# Mutating a helical minibinder against a DUF503 protein

The target is a DUF503 domain-containing protein from a Clostridiales bacterium, possibly one domain of it.

Target sequence: MMHLLVVTASLRAPWCTSLKDKRSVVKPLVQKIRQQFNVSANESGHQDSHTMMEITIAGLSFDTASGDSLNEALYGFIQRNTQAEIIAWDAEYR

Its site spans strand residues, including Leu4, Val6, Ser40, Ala58 and Leu60, a helix bearing Lys27, Gln31, Arg34 and Gln35, and loop residues such as Met1, Met2 and Asn38.

Starting binder: NEEIETLEAFLYFHRETLRELEAEFRKIARAIRALAAAAGRSKEARRKYNKDRRKKRQIEQQIKRVKRQIKQIIELLKELKKQSQ

Predicted starting complex, target first:
């Protein structure tokens, strides 16, 4: 059964001292996610924070196994592609 | 139909991404125009002008990709809706 996997990831980049610094962290990461996966990805929260960011990612899931595999792949990809720390990870099938 | 509803939700997310990218494109395009004269007079301004032009090209490539994804989803929705009629 096809569902939409929706991931809300919260990350922290404590070295950022301005919104410009944070954008230099979050924008390249979101771009890499869109390039690597057949998903939508965008910053969805903490827009006024210098160090916190929230990214919402949506991707198709054709069964639980493929959805769980995508979820795990996204988590690992983000860990490898930013110095920012993942501080929360919420995965939902809609 | 659950598949149709799922694809419509996916389309919604991609359309949100496209709106954000198009706003970013307009913002960087304005910044580039504002820097154009200064880039001829200052190494610092020229460096920023060239950096912003590279960023603009990256945004353009992302917009093209998202538009392609939207088109693919719309085509799938057309086929599924045709089959359900």
């Amino acid at each position: 059964m096809m569902h939409l996997l929706v991931v809300t990831a919260s990350l922290r980049a404590p070295w950022c001292t301005s919104l410009k610094d944070k954008r230099s962290v979050v924008k390249p990461l979101v771009q890499k996610i869109r390039q690597q996966f057949n998903v939508s990805a965008n910053e969805s929260g903490h827009q006024d924070s210098h160090t916190m960011m929230e990214i919402t990612i949506a991707g198709l899931s054709f069964d639980t196994a493929s959805g769980d595999s995508l979820n795990e792949a996204l988590y690992g990809f983000i860990q490898r592609n930013t110095q920012a720390e993942i501080i929360a990870w919420d995965a939902e099938y809609r | 139909n659950e598949e149709i509803e799922t694809l419509e939700a996916f389309l919604y997310f991609h359309r949100e991404t496209l709106r954000e990218l198009e706003a970013e494109f307009r913002k960087i395009a304005r910044a580039i125009r504002a820097l154009a004269a200064a880039a001829g007079r200052s190494k610092e301004a020229r460096r920023k002008y060239n950096k912003d032009r590279r960023k603009k090209r990256q945004i353009e490539q992302q917009i093209k990709r998202v538009k392609r994804q939207i088109k693919q989803i719309i085509e799938l929705l057309k086929e599924l809706k045709k089959q359900s009629q």

This 85-residue minibinder lays its first helix across the strands, while its second meets the target's helix. Every structure and outcome here is computed, with no experimental measurement. Mutations are always in the binder, and each variant is built on and compared with the incumbent, the best design so far.

## Glu3His/Gln69Leu

Q: What happens with histidine near the binder's start and leucine on its second helix?

A: The variant ranks worse. His3 rests on target Met2 as glutamate did, but Leu69 cannot hydrogen-bond to target Asn38, and binder Phe10 loses target Ala58. Either loss may contribute.

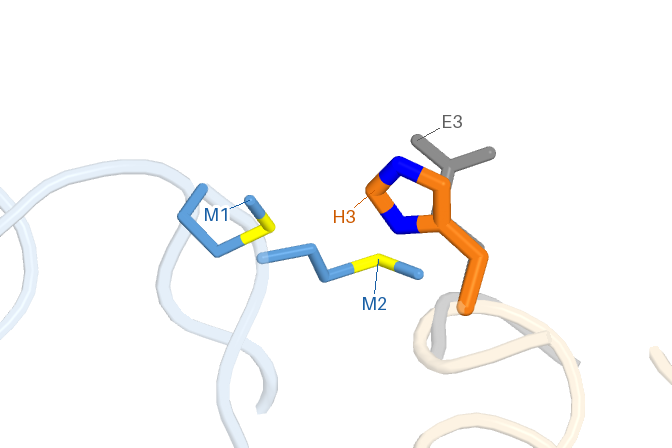
Glu3His beside target Met1 and Met2, with the old side chain gray, the new one orange and target residues blue. Throughout, dashed lines are the polar contacts of just the one model drawn; the text counts only contacts that most of the models share.

## Phe13Leu/Gln62Asp

Q: How do two shorter side chains fare?

A: The modelled interface deteriorates. Leu13 trades the ring's contacts with target Leu4, Val6 and Ala58 for Ser40, while Asp62 loses the hydrogen bond to target Arg34. Both may lack reach.

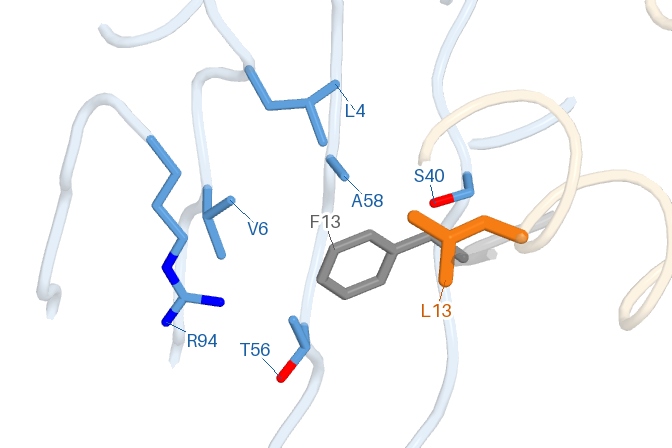
Phe13Leu with target Leu4, Val6, Ser40 and Ala58.

## Glu2Leu/Gln62Trp

Q: And two hydrophobic replacements for polar residues?

A: The calculation disfavors them. Leu2 still touches target Met1. Trp62 lies against target Arg34 and Gln35, giving up Gln31 and the Arg34 hydrogen bond, so bulk may be a poor substitute for glutamine's amide.

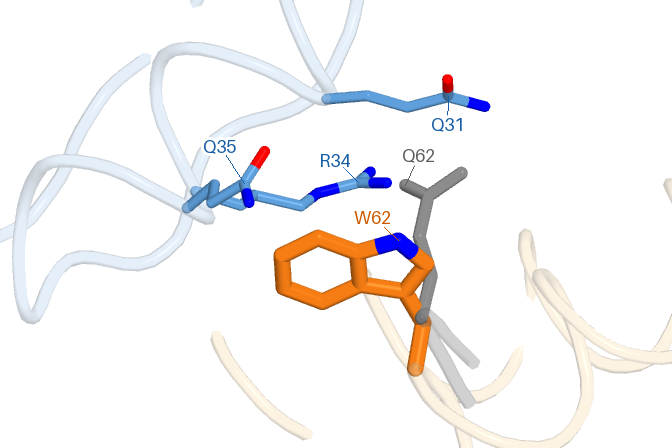
Gln62Trp with target Gln31, Arg34 and Gln35.

## Phe10Leu/Glu20Arg

Q: What follows from exchanging a ring and reversing a charge?

A: This ranks far worse, and no reliable pose emerges. Phe10 had covered target Leu4, Ala58, Gly59 and Leu60, whereas Glu20 only grazed the target. Arg20 might also be repelled by nearby target Lys27.

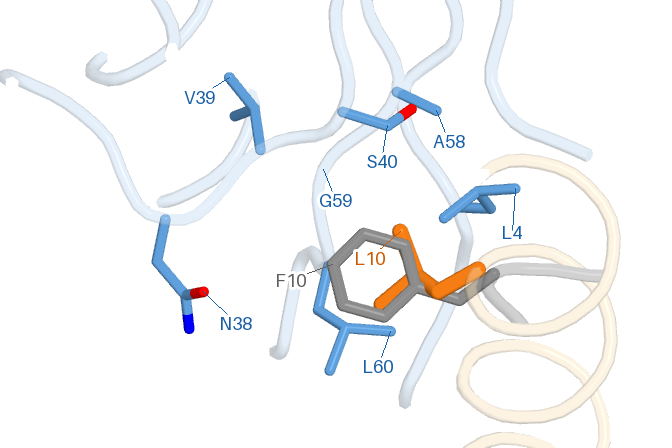
Phe10Leu, laid onto the incumbent's pose, with target Leu4, Ala58, Gly59 and Leu60.

## Phe10Leu/Glu24Leu

Q: What if Leu10 comes with a different partner?

A: Again the variant ranks far worse, with its placement uncertain. Leu24 cannot keep glutamate's salt bridge to target Lys27. Still, the shared Leu10 is the likelier cause, perhaps too short to span the hydrophobic patch.

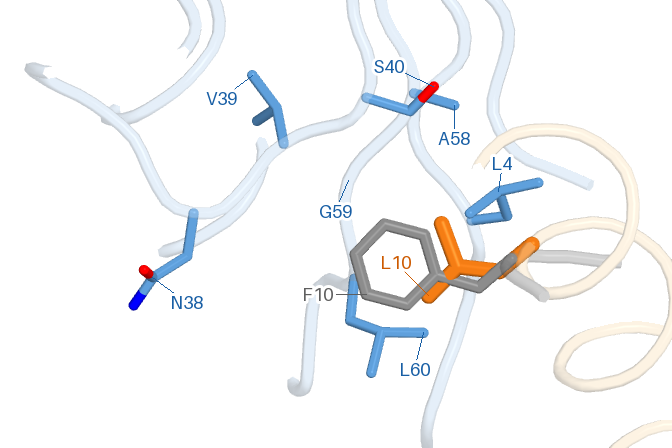
Phe10Leu with target Leu4, Ala58, Gly59 and Leu60.

## His14Gln/Leu21Ala

Q: How does an amide at 14 work with a smaller residue at 21?

A: The modelled interface deteriorates sharply. Gln14 keeps histidine's contact with target Ser40 and adds a backbone hydrogen bond; Ala21 loses a faint touch on target Arg34. Binder Thr6 and Gln62 lose target Met2 and Gln31, respectively, but these shifts hardly explain so large a drop.

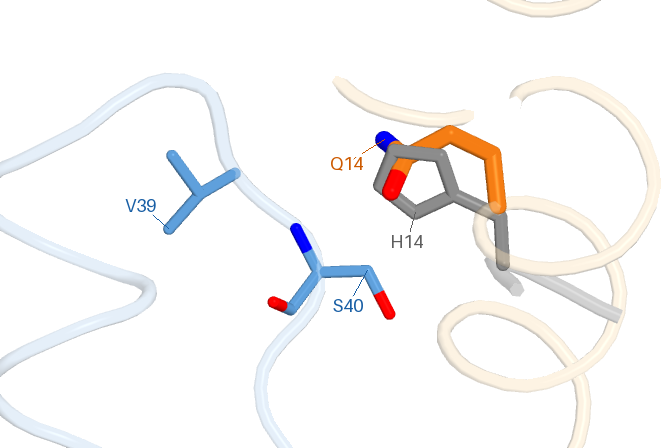
His14Gln with target Val39 and Ser40.

## Glu24Asp/Lys27Ala

Q: What comes of shortening an acid and removing a positive charge?

A: The pair ranks better and becomes the incumbent. Asp24 retains the salt bridge to target Lys27 and now nestles against it. The binder's own Lys27 sat near target Arg23, so alanine plausibly relieves repulsion. Binder Glu20 also gains a salt bridge to target Arg34.

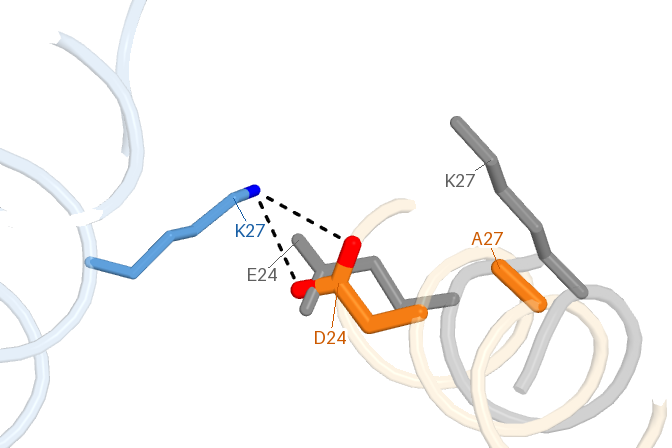
Glu24Asp and binder Lys27Ala with target Lys27.

## Thr17Asp/Phe25Leu

Q: What about another acid on the first helix, with leucine at 25?

A: The modelled interface improves, and both mutations carry forward. Thr17 merely touched target Arg34; Asp17 forms a salt bridge with it, contacts Ser40 and hydrogen-bonds to the Ala41 backbone. This probably outweighs the bonds that binder Glu20 and Gln69 lose. Neither residue at 25 makes lasting target contact.

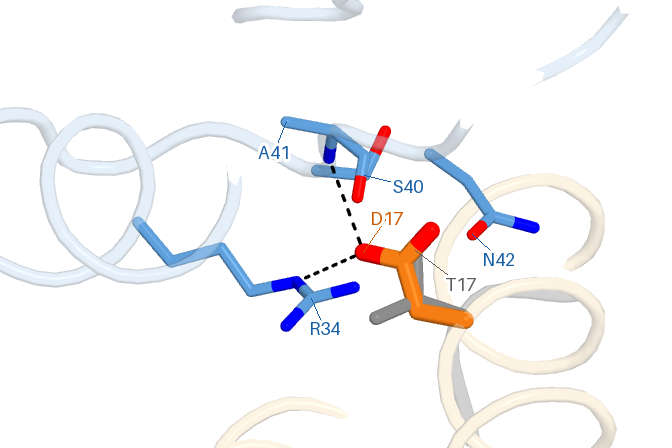
Thr17Asp with target Arg34, Ser40, Ala41 and Asn42.

## Asp17Gln/Gln62Lys

Q: What happens when two partners of target Arg34 change together?

A: The calculation strongly disfavors this and finds no dependable pose. Gln17 lacks the charge for a salt bridge, and Lys62 replaces a hydrogen-bonding amide with a charge like arginine's own. Either could be responsible.

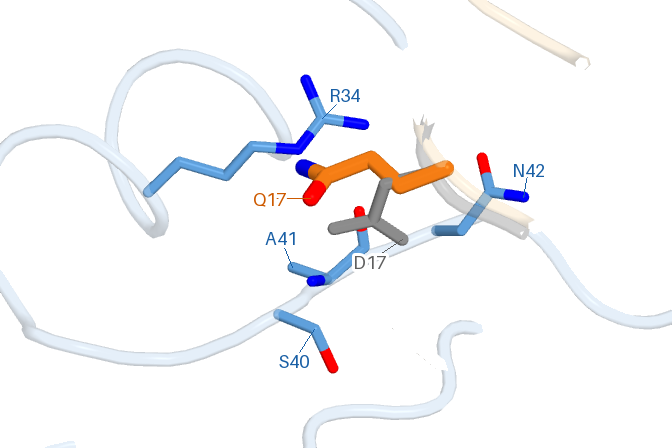
Asp17Gln, laid onto the incumbent's pose, with target Arg34, Ser40, Ala41 and Asn42.

## Glu2His/Glu16Leu

Q: How does the binder respond to replacing two glutamates?

A: It ranks better, giving a new incumbent. His2 keeps the contact with target Met1 and adds a hydrogen bond to the Met2 backbone, possibly securing the helix's end. Leu16, like glutamate, only brushes target Asn42.

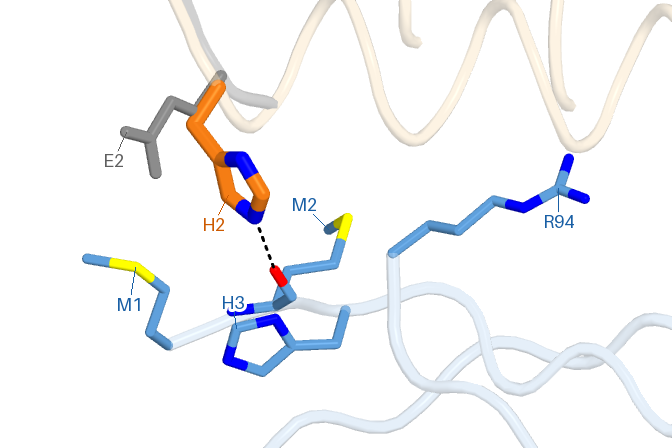
Glu2His with target Met1, Met2, His3 and Arg94.

## Phe10Met/Arg65Val

Q: What do methionine at 10 and valine at 65 bring?

A: The variant is disfavored. Flexible Met10 reaches the same target residues as phenylalanine, though perhaps less snugly. Val65 loses arginine's hydrogen bonds to the backbone of target Arg34 and Gln35. The two effects cannot be separated.

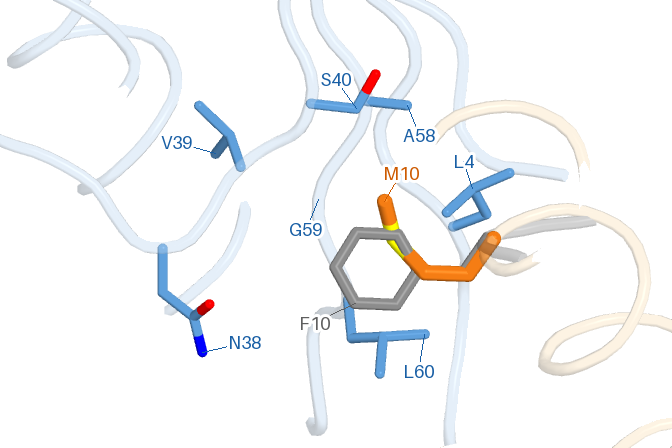
Phe10Met with target Leu4, Ala58, Gly59 and Leu60.

## Arg57Lys/Arg65Lys

Q: How do lysines compare with arginines on the second helix?

A: The ranking is essentially unchanged, so the incumbent stays. Position 57 has no stable target contact either way. Lys65 keeps the backbone hydrogen bond to target Arg34 but loses Gln35, apparently at little cost.

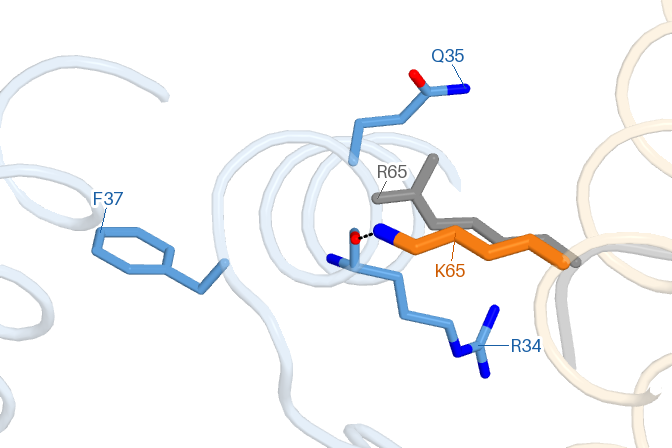
Arg65Lys with target Arg34, Gln35 and Phe37.

## Glu3Leu/Phe13Trp

Q: What does a larger ring at 13 do, alongside leucine at 3?

A: The modelled interface deteriorates greatly. Leu3 still meets target Met2. Trp13 keeps target Thr56 and Ala58 but loses Leu4 and Val6. Leu13 lost those two as well, suggesting that phenylalanine's particular shape matters.

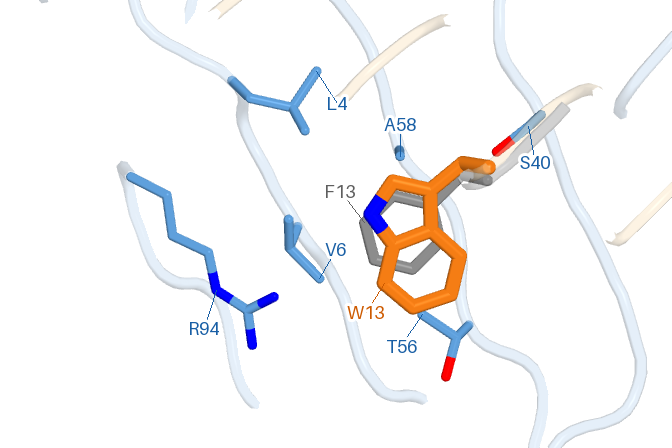
Phe13Trp with target Leu4, Val6, Thr56 and Ala58.

## Phe10Tyr/Gln58Glu

Q: What changes with a hydroxyl on ring 10 and an acid at 58?

A: The variant ranks about level. Tyr10 preserves the hydrophobic contacts and hydrogen-bonds to the backbone of target Asn38, while binder Gln62 loses its bond to target Arg34, a possible offset. Position 58 still just skims target Gln31.

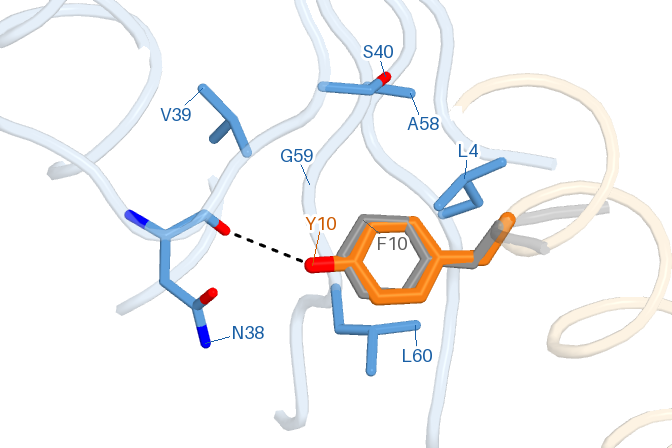
Phe10Tyr with target Leu4, Asn38, Ala58, Gly59 and Leu60.

## Leu16Asn/Gln58Lys

Q: How do two mutations at the rim fare?

A: The calculation shows no clear preference. Old and new residues alike only graze the target, at Asn42 and Gln31 respectively, and nearby contacts reshuffle. Leu16 seems dispensable, which points toward His2 as the source of their earlier gain.

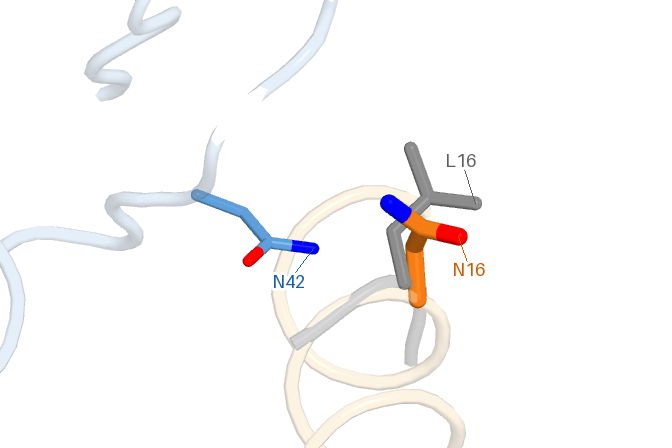
Leu16Asn beside target Asn42.

## Thr6Ser/Arg65His

Q: What about serine at 6 with histidine at 65?

A: The modelled interface holds about steady. Ser6 exchanges packing on target Met2, His3 and Leu4 for a hydrogen bond to the Arg94 backbone, which binder His2 also gains. These may compensate for the hydrogen bonds lost at 65, where histidine scarcely reaches target Arg34.

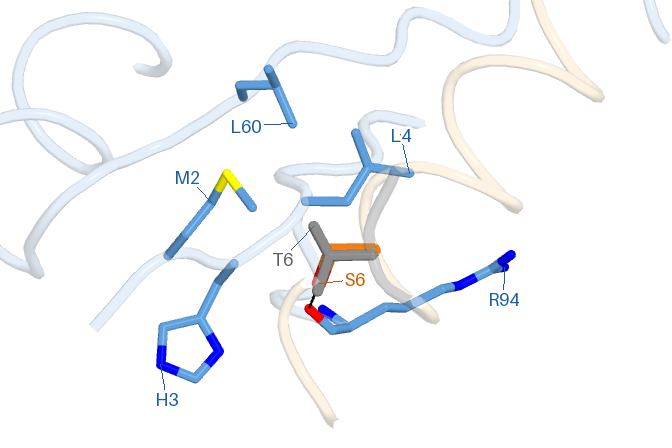
Thr6Ser with target Met2, His3, Leu4 and Arg94.

## Asp17Met/Arg65Leu

Q: What if two charged residues become hydrophobic?

A: The design ranks worse. Met17 touches target Arg34 and Ser40 but forfeits the salt bridge and the Ala41 hydrogen bond, and Leu65 falls out of contact. Binder Glu20 pairs with Arg34 instead, apparently without making up the difference.

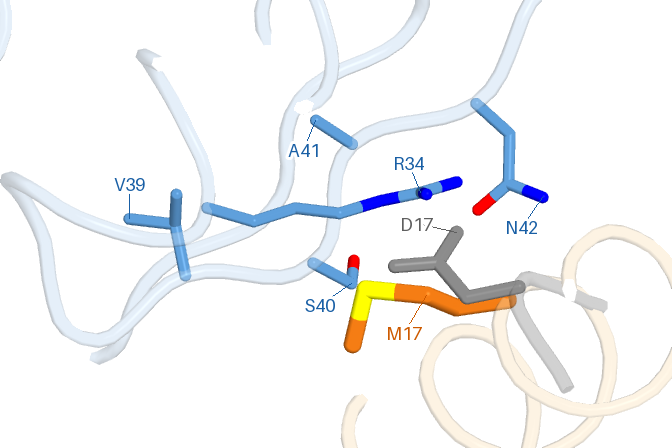
Asp17Met with target Arg34, Ser40 and Ala41.

## Leu7Val/Arg65Phe

Q: How does a smaller residue at 7 combine with a ring at 65?

A: They roughly tie with the incumbent. Val7 keeps target Met2 but loses Leu60. Phe65 lies against target Arg34 and Gln35, so packing may stand in for arginine's hydrogen bonds.

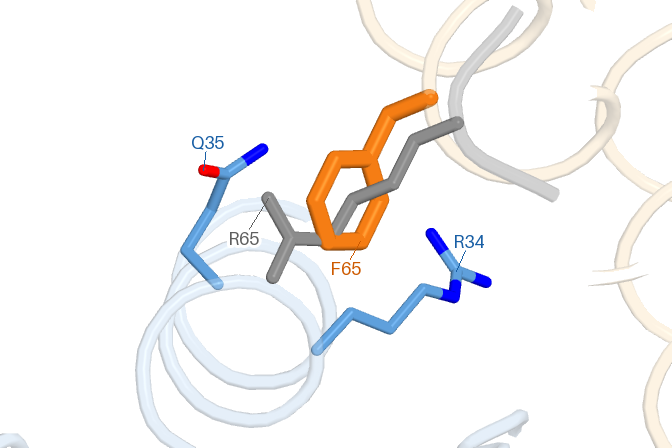
Arg65Phe with target Arg34 and Gln35.

## His2Val/Val66Asp

Q: What results from valine at 2 and aspartate at 66?

A: The variant is heavily disfavored. Val2 loses the hydrogen bond to target Met2 and hardly touches Met1, while Asp66 loses valine's slight contact with target Arg34. Aspartate might also destabilize the binder's helix, though contacts cannot establish that.

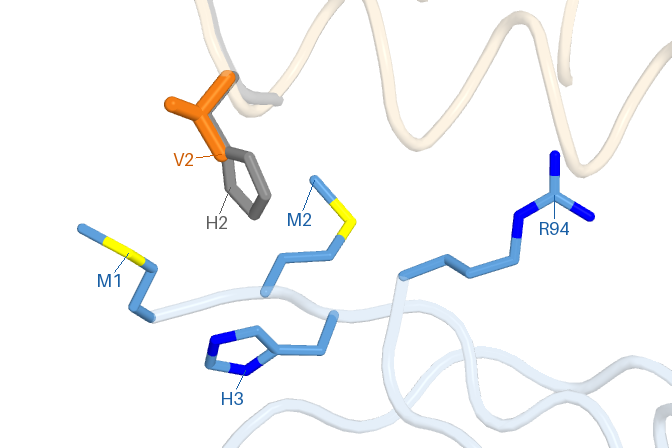
His2Val with target Met1, Met2, His3 and Arg94.

## The final design

The best design carries Glu24Asp/Lys27Ala, Thr17Asp/Phe25Leu and Glu2His/Glu16Leu. It ranks far better than the start, and its interface is confidently predicted.

Final sequence: NHEIETLEAFLYFHRLDLRELEADLRAIARAIRALAAAAGRSKEARRKYNKDRRKKRQIEQQIKRVKRQIKQIIELLKELKKQSQ

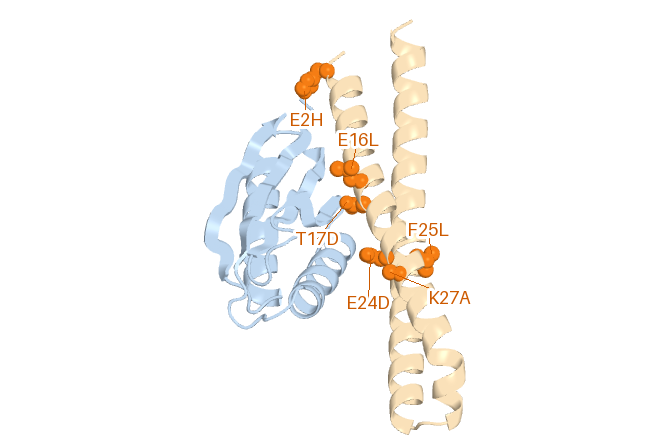
The final complex, target pale blue and binder pale orange, with side chains that differ from the start as orange spheres.

## What the target wants

Because mutations came in pairs, preferences at single positions are inferences. The predictions favor an aromatic core on the target's strands: phenylalanine or tyrosine at binder position 10, over target Leu4, Ala58, Gly59 and Leu60, and phenylalanine at 13, reaching target Leu4 and Val6.

Around that core, they favor acids facing positive charges, with binder Asp17 at target Arg34 and Asp24 at target Lys27, and a neutral residue at binder position 27. Binder His2 suits the target's N-terminal backbone, and Gln62 and Gln69 supply amides for target Arg34 and Asn38. Binder positions 16 and 58 appear tolerant, and 65 accepts arginine, lysine, histidine or phenylalanine.

The calculations caution against leucine at 10, leucine or tryptophan at 13, losing the charge at 17, replacing Gln62, and valine or leucine at 65. His14Gln/Leu21Ala and His2Val/Val66Asp are also predicted to be costly, so even residues with faint contacts deserve care.